Target, a BrnT family toxin from Pseudomonadota: MDNYLYNHSMRSTFTLTWDEAKRQKTINDRGIDFSDAAIVFAGPTFEFEDVRQHYGECRLICFGLLAGRMVAIGYVQRGEKRHIFSMRKANEREITRYQEQLG

Starting binder, a nanobody: QVQLVETGGGLVQAGGSLRLSCAASGRTFSRYAMAWFRQAPGTEREFVALILGAGLAYYADSVKGRFVISRDNDKNMAYLQMNSLKSEDTAIYYCGAARGFSTNEDRAAEYVDYWGQGTQVTVSS

The two are predicted to dock like this:
């Protein structure tokens, strides 16, 4: 699948960035690779602004699907780039709350 | 618990400009994404633009480069500046407030929590 082609959603084509040390730590700790965020963004998603704290920049939380499992991606949109700072499996409450929105 | 009121619609010549305003009541305005949708007769509501509380904005391809969404969180206002208007922009424009959004524009209206009553924009040739 070519995840870099135009899609018909409100989202532009984008490039992923991340801190490589955080990527490696997430692979080691959770078995999840930030680079797989491209697969998640290419599918159905539900997103909201993360307003739990004042972060000094606009942080988004994206729920979507990776290999049939719901994941949560934390990122910042910076022009044509999405900087990934977190990626994890959704917990049971999140799955219950958001699964209808991804179907 | 949120009421939205759109103003600024009207009749305008093709190539002209118009600015829509959306006044929101209620607390926590900055926690909502604010959106504009439009609906022409015989169609479903179509996504136009969305702006997050922190000011990040998204646009439908059909309006990109011509329309600018903005917000003033101190005044509980959202705005849509519409430039280079075309006859196909004729529609009722609705303001919406949403806690979250879908990246699929065809489903974007499903996630709007509160709607305004709409304001008519008519673009004559």
């Amino acid at each position: 699948m070519d995840n870099y082609l135009y899609n018909h959603s409100m989202r532009s084509t984008f490039t992923l960035t991340w801190d490589e040390a955080k990527r490696q730590k997430t692979i080691n700790d959770r078995g999840i690779d930030f680079s797989d965020a491209a697969i998640v963004f290419a599918g159905p998603t539900f997103e909201f602004e993360d307003v739990r704290q004042h972060y000094g920049e606009c942080r988004l939380i994206c729920f979507g699907l990776l290999a049939g499992r719901m994941v949560a991606i934390g990122y910042v949109q910076r022009g044509e780039k999405r900087h990934i700072f977190s990626m994890r499996k959704a917990n049971e409450r999140e799955i219950t709350r958001y699964q209808e929105q991804l179907g | 618990q949120v009421q939205l009121v759109e103003t600024g619609g009207g009749l305008v010549q093709a190539g002209g400009s118009l600015r829509l305003s959306c006044a929101a009541s209620g607390r926590t305005f900055s926690r909502y994404a604010m959106a504009w949708f439009r609906q022409a007769p015989g169609t479903e509501r179509e996504f136009v633009a969305l702006i997050l509380g922190a000011g990040l904005a998204y646009y439908a391809d059909s309006v990109k480069g011509r329309f600018v969404i903005s917000r003033d969180n101190d005044k509980n206002m959202a705005y849509l500046q519409m430039n280079s208007l075309k006859s196909e922009d004729t529609a009722i424009y609705y303001c919406g407030a949403a806690r979250g959004f879908s990246t699929n524009e065809d489903r974007a209206a499903e996630y709007v929590d509160y709607w305004g009553q709409g304001t008519q924009v008519t673009v004559s040739s």

The site spans a target loop around Met10, a strand running through Glu47 and Glu49, nearby Cys58 and Leu60, and a helix bearing Gln101. The nanobody's CDR3 loop lies along the strand and reaches Met10 and Gln101, while CDR2 meets Glu49, Cys58 and Leu60. Numbering is sequential along each chain, not by an antibody scheme.

All structures and binding effects here are computed, not measured. Each round makes substitutions in the reference, the best binder so far.

## Round 1

What does Y59L+E105V do?

Prediction: Binding is essentially unchanged. In CDR2, Tyr59 only grazes the target's Met10, whereas Leu59 rests against Asn7 and forms a backbone hydrogen bond with His8. In CDR3, Val105 keeps Glu105's contact with Met10 but loses its hydrogen bond there and its contact with Ser9. Binder Ala57 and Asp61 gain hydrogen bonds to the same target loop, so gains and losses may cancel. The starting design remains the reference.

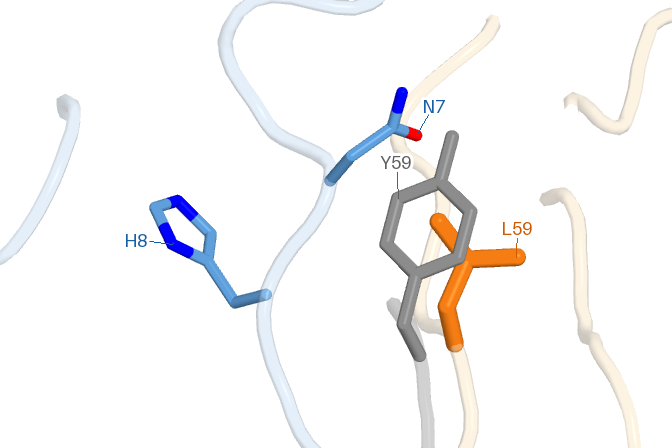
Y59L near target Asn7 and His8, with the old side chain gray, the new one orange and target residues blue. In every panel, a dashed line is a polar contact in that particular model; the text counts only contacts that most of the models share.

## Round 2

How does Y59Q+G100R fare?

Prediction: Affinity decreases sharply, and the pair is dropped. Gly100 in CDR3 sits lightly against the target's Phe46, Glu47 and Phe48, while Tyr59 is peripheral. The variant cannot be placed reliably, so its contacts are unknown. A long arginine may not fit where glycine lay, but the two substitutions are not separated.

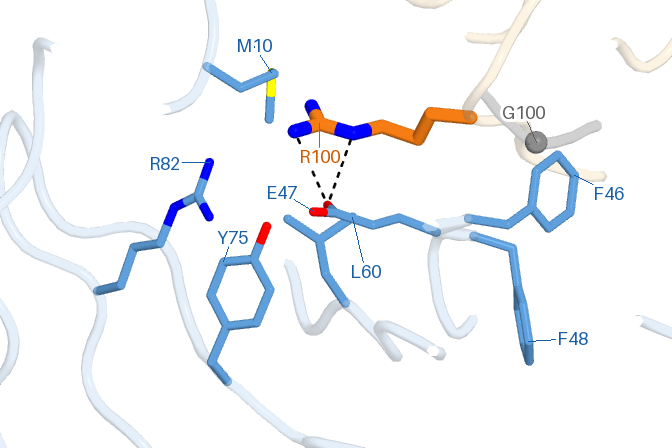
G100R with target Met10, Phe46, Glu47, Phe48 and Leu60.

## Round 3

What follows from L50E?

Prediction: The modelled interface deteriorates greatly, and Leu50 stays. This CDR2 residue makes only slight contact with the target's Met10, yet with glutamate the complex has no dependable arrangement. A likely reason is the cost of burying a charge beside a nonpolar methionine.

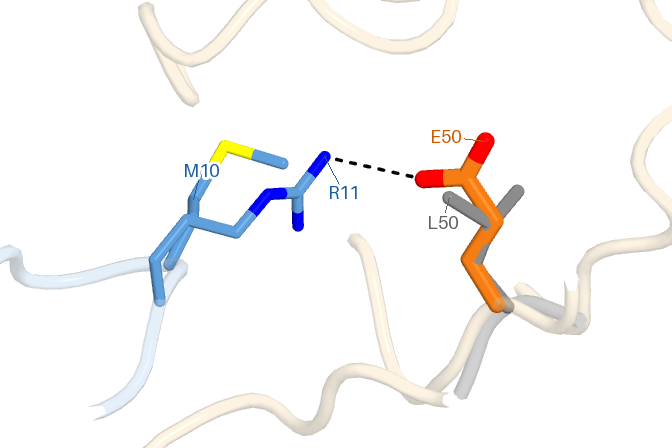
L50E beside target Met10 and Arg11.

## Round 4

What happens with Y58I+T103P?

Prediction: Binding is reduced, so neither is kept. Ile58 in CDR2 touches the target's Met10, as tyrosine did. Thr103 in CDR3 had hydrogen bonds to Ser9, Met10 and Thr45, but the binder shifts and Pro103 instead meets Asn7 and Arg11. Proline has neither a hydroxyl nor a backbone NH, which could explain the loss, though Ile58 may contribute.

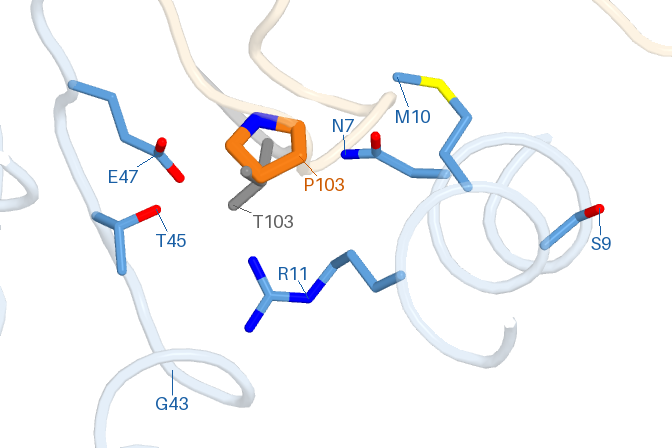
T103P among target Asn7, Ser9, Met10, Arg11 and Thr45.

## Round 5

How does T103N+E105V compare?

Prediction: Affinity increases, making this the new reference. The binder shifts, and Asn103 trades threonine's bonds to the target's Ser9 and Met10 for a backbone bond to Asn7 and hydrogen bonds to the Gly43 and Thr45 backbone. It also keeps a bond to the Thr45 side chain. An amide both donates and accepts hydrogen bonds, which suits exposed loop backbone. Val105 gives up glutamate's bond to Met10 and nestles against Asn7 and Met10. E105V brought no net gain in round 1, which points toward Asn103, but neither is tested alone.

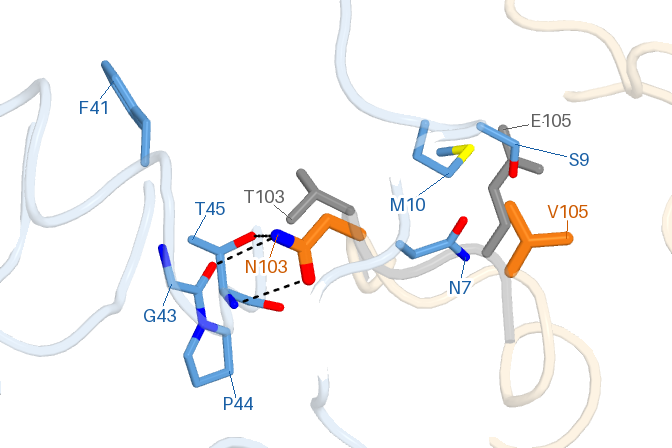
T103N+E105V with target Asn7, Met10, Gly43, Pro44 and Thr45.

## Round 6

What is the effect of V105G+Y111M?

Prediction: The modelled interface deteriorates, and the reference stands. Gly105 loses valine's contact with the target's Met10 and only brushes Asn7, while binder Asn103 loses its bond to Asn7. Met111 in CDR3 lies against Phe46 and Gln101, as tyrosine did, so the visible damage centres on position 105.

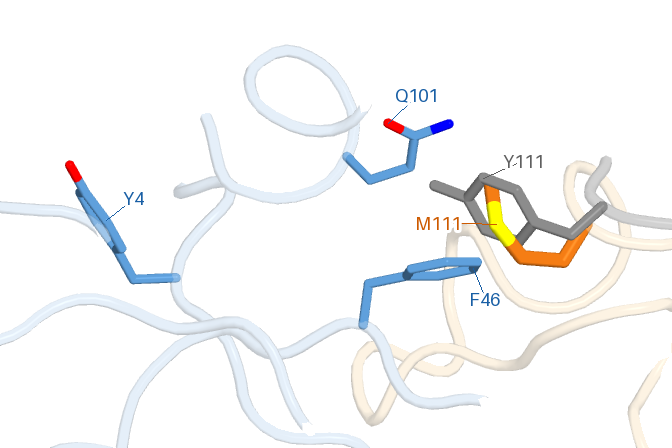
Y111M near target Tyr4, Phe46 and Gln101.

## Round 7

What does V105G do alone?

Prediction: Binding is reduced, and Val105 is retained. Gly105 forms a backbone hydrogen bond to the target's Ser9, and binder Asp61 gains a salt bridge with Arg11. However, valine's contacts with Asn7 and Met10 disappear, as does Asn103's bond to Asn7. Valine's nonpolar cover seems worth more than the new polar contacts, and its removal could account for round 6.

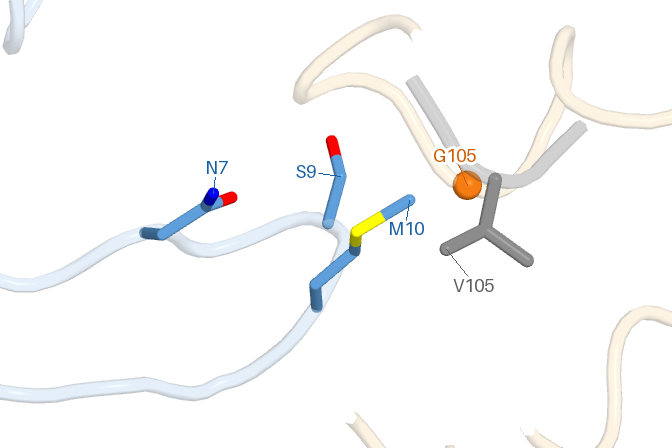
V105G with target Asn7, Ser9 and Met10.

## Round 8

What comes of L52I+N103G?

Prediction: Affinity decreases steeply, so both are discarded. Ile52 in CDR2 presses closer to the target's Glu49 and Cys58 than leucine did. Gly103 has only a backbone bond to Thr45 in place of asparagine's network. The binder shifts, Arg31 leaves target Val51, and Tyr111 gains a bond to the Gln101 backbone. Losing the amide is the likelier cause, though it is not isolated.

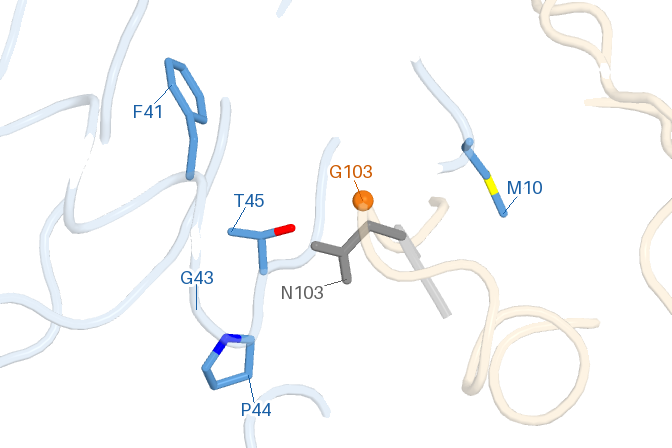
N103G with target Met10, Gly43, Pro44 and Thr45.

## Round 9

What changes with F101Y?

Prediction: Binding is reduced, and Phe101 stays. This CDR3 residue pairs its backbone with the target's Glu47 and lays its ring against Glu47 and Leu60. Tyrosine keeps the pairing, adds a hydrogen bond to Glu47 and touches Met10, but loses Leu60. Binder Asn103 also loses its bond to Asn7. The hydroxyl may draw the ring away from a useful hydrophobic contact.

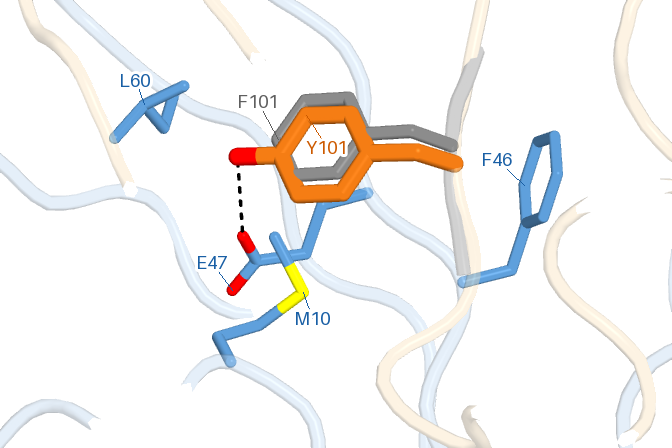
F101Y with target Met10, Phe46, Glu47 and Leu60.

## Round 10

How does Y111A fare?

Prediction: The modelled interface improves, and this becomes the reference. Tyr111 lay against the target's Phe46 and Gln101, while alanine reaches only Phe46. Binder Asn103 exchanges its bond to Asn7 for a backbone pairing with Thr45. The contacts at 111 do not explain the gain, but less bulk may let CDR3 settle against the target.

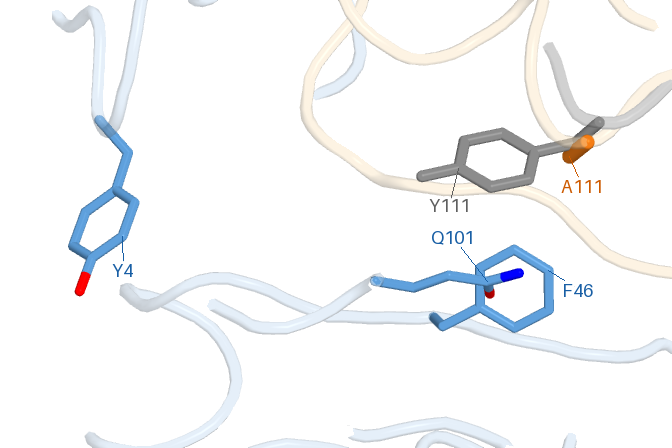
Y111A near target Tyr4, Phe46 and Gln101.

## Round 11

What results from R31G+R107T?

Prediction: Binding stays about the same, as does the reference. Gly31 in CDR1 keeps little of arginine's contact with the target's Val51. In CDR3, Arg107 hydrogen-bonded to the backbone of Glu100 and Gln101, whereas threonine makes no lasting contact. Binder Arg99 gains a bond to the Glu49 backbone. Either this compensates, or the lost contacts contribute little.

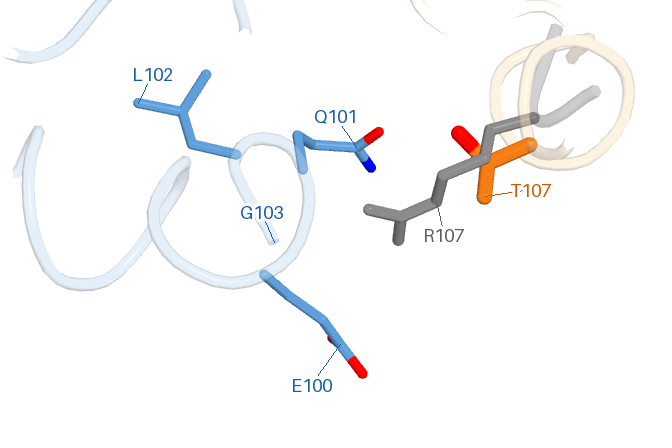
R107T near target Glu100, Gln101, Leu102 and Gly103.

## Round 12

What does Y59L do alone?

Prediction: Affinity is effectively unchanged, and Tyr59 remains. Neither tyrosine nor leucine holds a persistent contact with the target here. The contacts Leu59 made in round 1 do not recur, suggesting that they depend on the rest of the design.

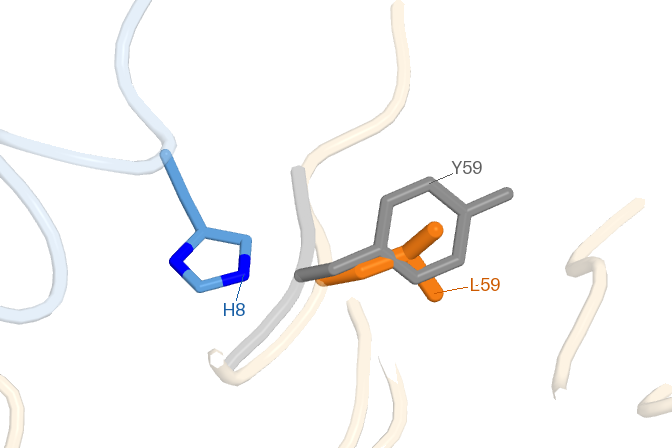
Y59L near target His8.

## Round 13

What is the effect of G53D?

Prediction: The modelled interface holds about level, and Gly53 is kept. Both residues at this CDR2 position hydrogen-bond through their backbone to the target's Glu49. Aspartate brings a negative charge close to that glutamate without an evident penalty, perhaps because water screens the repulsion.

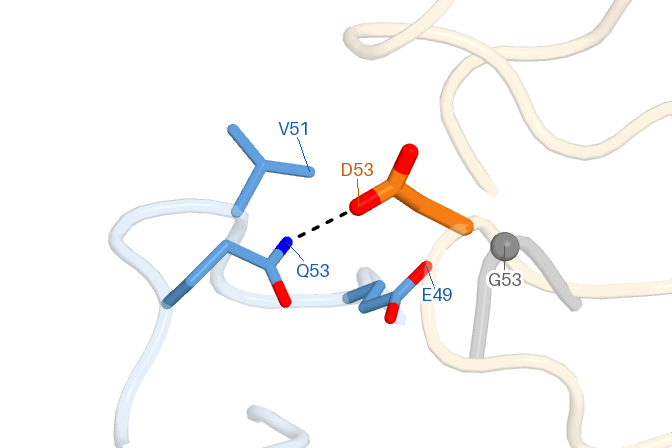
G53D with target Glu49, Val51 and Gln53.

## Round 14

How does S30I+F101M compare?

Prediction: Affinity decreases, and the pair is set aside. Ile30 in CDR1 only skims the target's Glu49 and Val51, as serine did. Met101 preserves the backbone pairing and contact with Glu47 but loses Leu60. This echoes tyrosine in round 9 and suggests that reaching Leu60 matters, although Ile30 cannot be excluded.

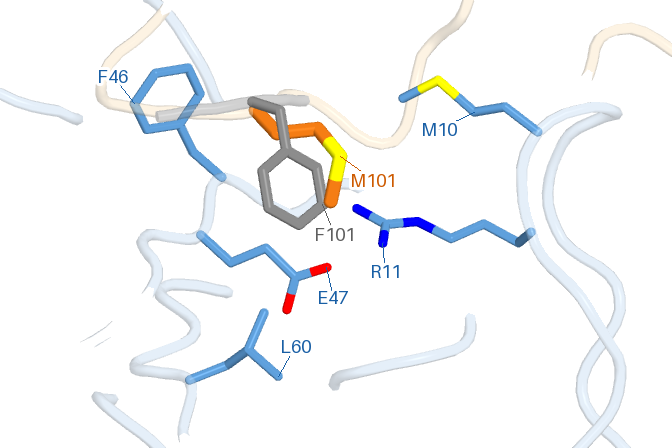
F101M with target Met10, Phe46, Glu47 and Leu60.

## Round 15

What happens with F101W+A108V?

Prediction: Binding is improved, and both pass into the reference. Trp101 keeps the backbone pairing with the target's Glu47 and the contact with Leu60, and its broader ring also covers Phe48 and Glu49. In CDR3, Ala108 had no lasting contact, whereas valine reaches Met10. Binder Leu52 loses its contact with Leu60. Both substitutions add nonpolar contact, so the credit cannot be divided.

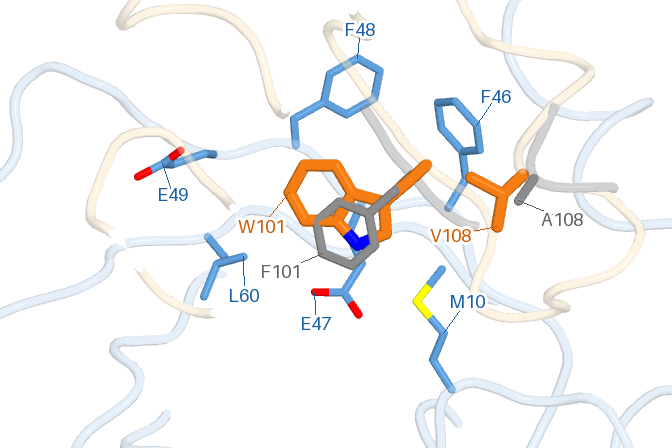
F101W+A108V with target Met10, Glu47, Phe48, Glu49 and Leu60.

## Round 16

What follows from G53N+G100W?

Prediction: The modelled interface deteriorates markedly, and the reference is retained. Asn53 loses glycine's backbone bond to the target's Glu49. Trp100 lies against Phe46 and Gln101, while binder Ala111 loses Phe46 and Asn103 loses its backbone pairing with Thr45. Binder Ser102 gains a bond to Thr45. Given round 2 and the tolerance of Asp53, crowding at position 100 is a plausible cause, though it is never tested alone.

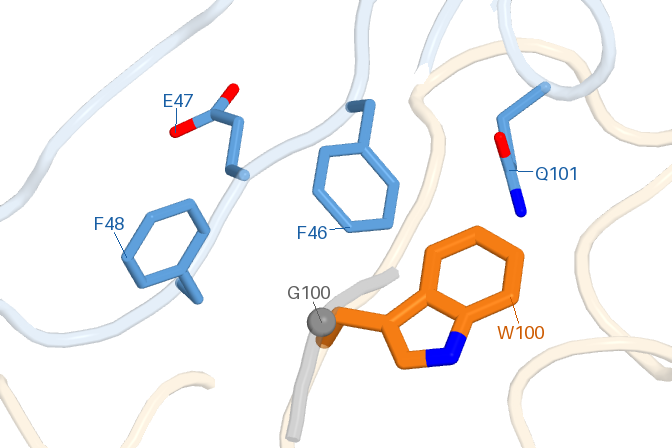
G100W with target Phe46, Glu47, Phe48 and Gln101.

## The resulting design

The best design comes from round 15 and carries F101W+T103N+E105V+A108V+Y111A, all in CDR3. Its predicted binding is greatly improved over the start, and its interface is modelled with confidence.

Final sequence: QVQLVETGGGLVQAGGSLRLSCAASGRTFSRYAMAWFRQAPGTEREFVALILGAGLAYYADSVKGRFVISRDNDKNMAYLQMNSLKSEDTAIYYCGAARGWSNNVDRVAEAVDYWGQGTQVTVSS

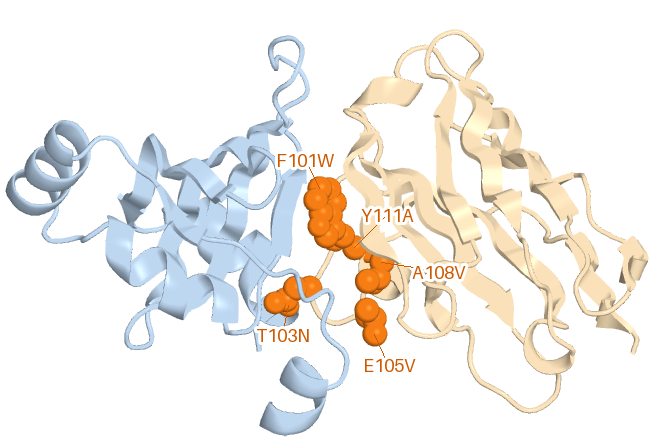
The whole final complex, with the target pale blue, the binder pale orange and side chains that differ from the start as orange spheres.

## What the target wants

The predictions favor a CDR3 that hydrogen-bonds to the target's backbone and covers its nonpolar patches. Binder position 101 suits a large, mostly nonpolar aromatic, such as tryptophan, that pairs with Glu47 and reaches Leu60. Position 103 suits asparagine, bonding to Gly43 and Thr45. Target Met10 is best given hydrophobic neighbours, here binder Phe47, Leu50, Tyr58, Val105 and Val108. A small alanine at 111 is preferred to tyrosine beside target Phe46, while binder Gly53 and Ala54 supply backbone bonds to Glu49.

The predictions argue against glutamate at binder position 50, tyrosine at 101 and glycine at 105. On evidence from paired substitutions only, they also disfavor bulk at 100, methionine at 101, and proline or glycine at 103. Positions 31, 59 and 107 appear more forgiving.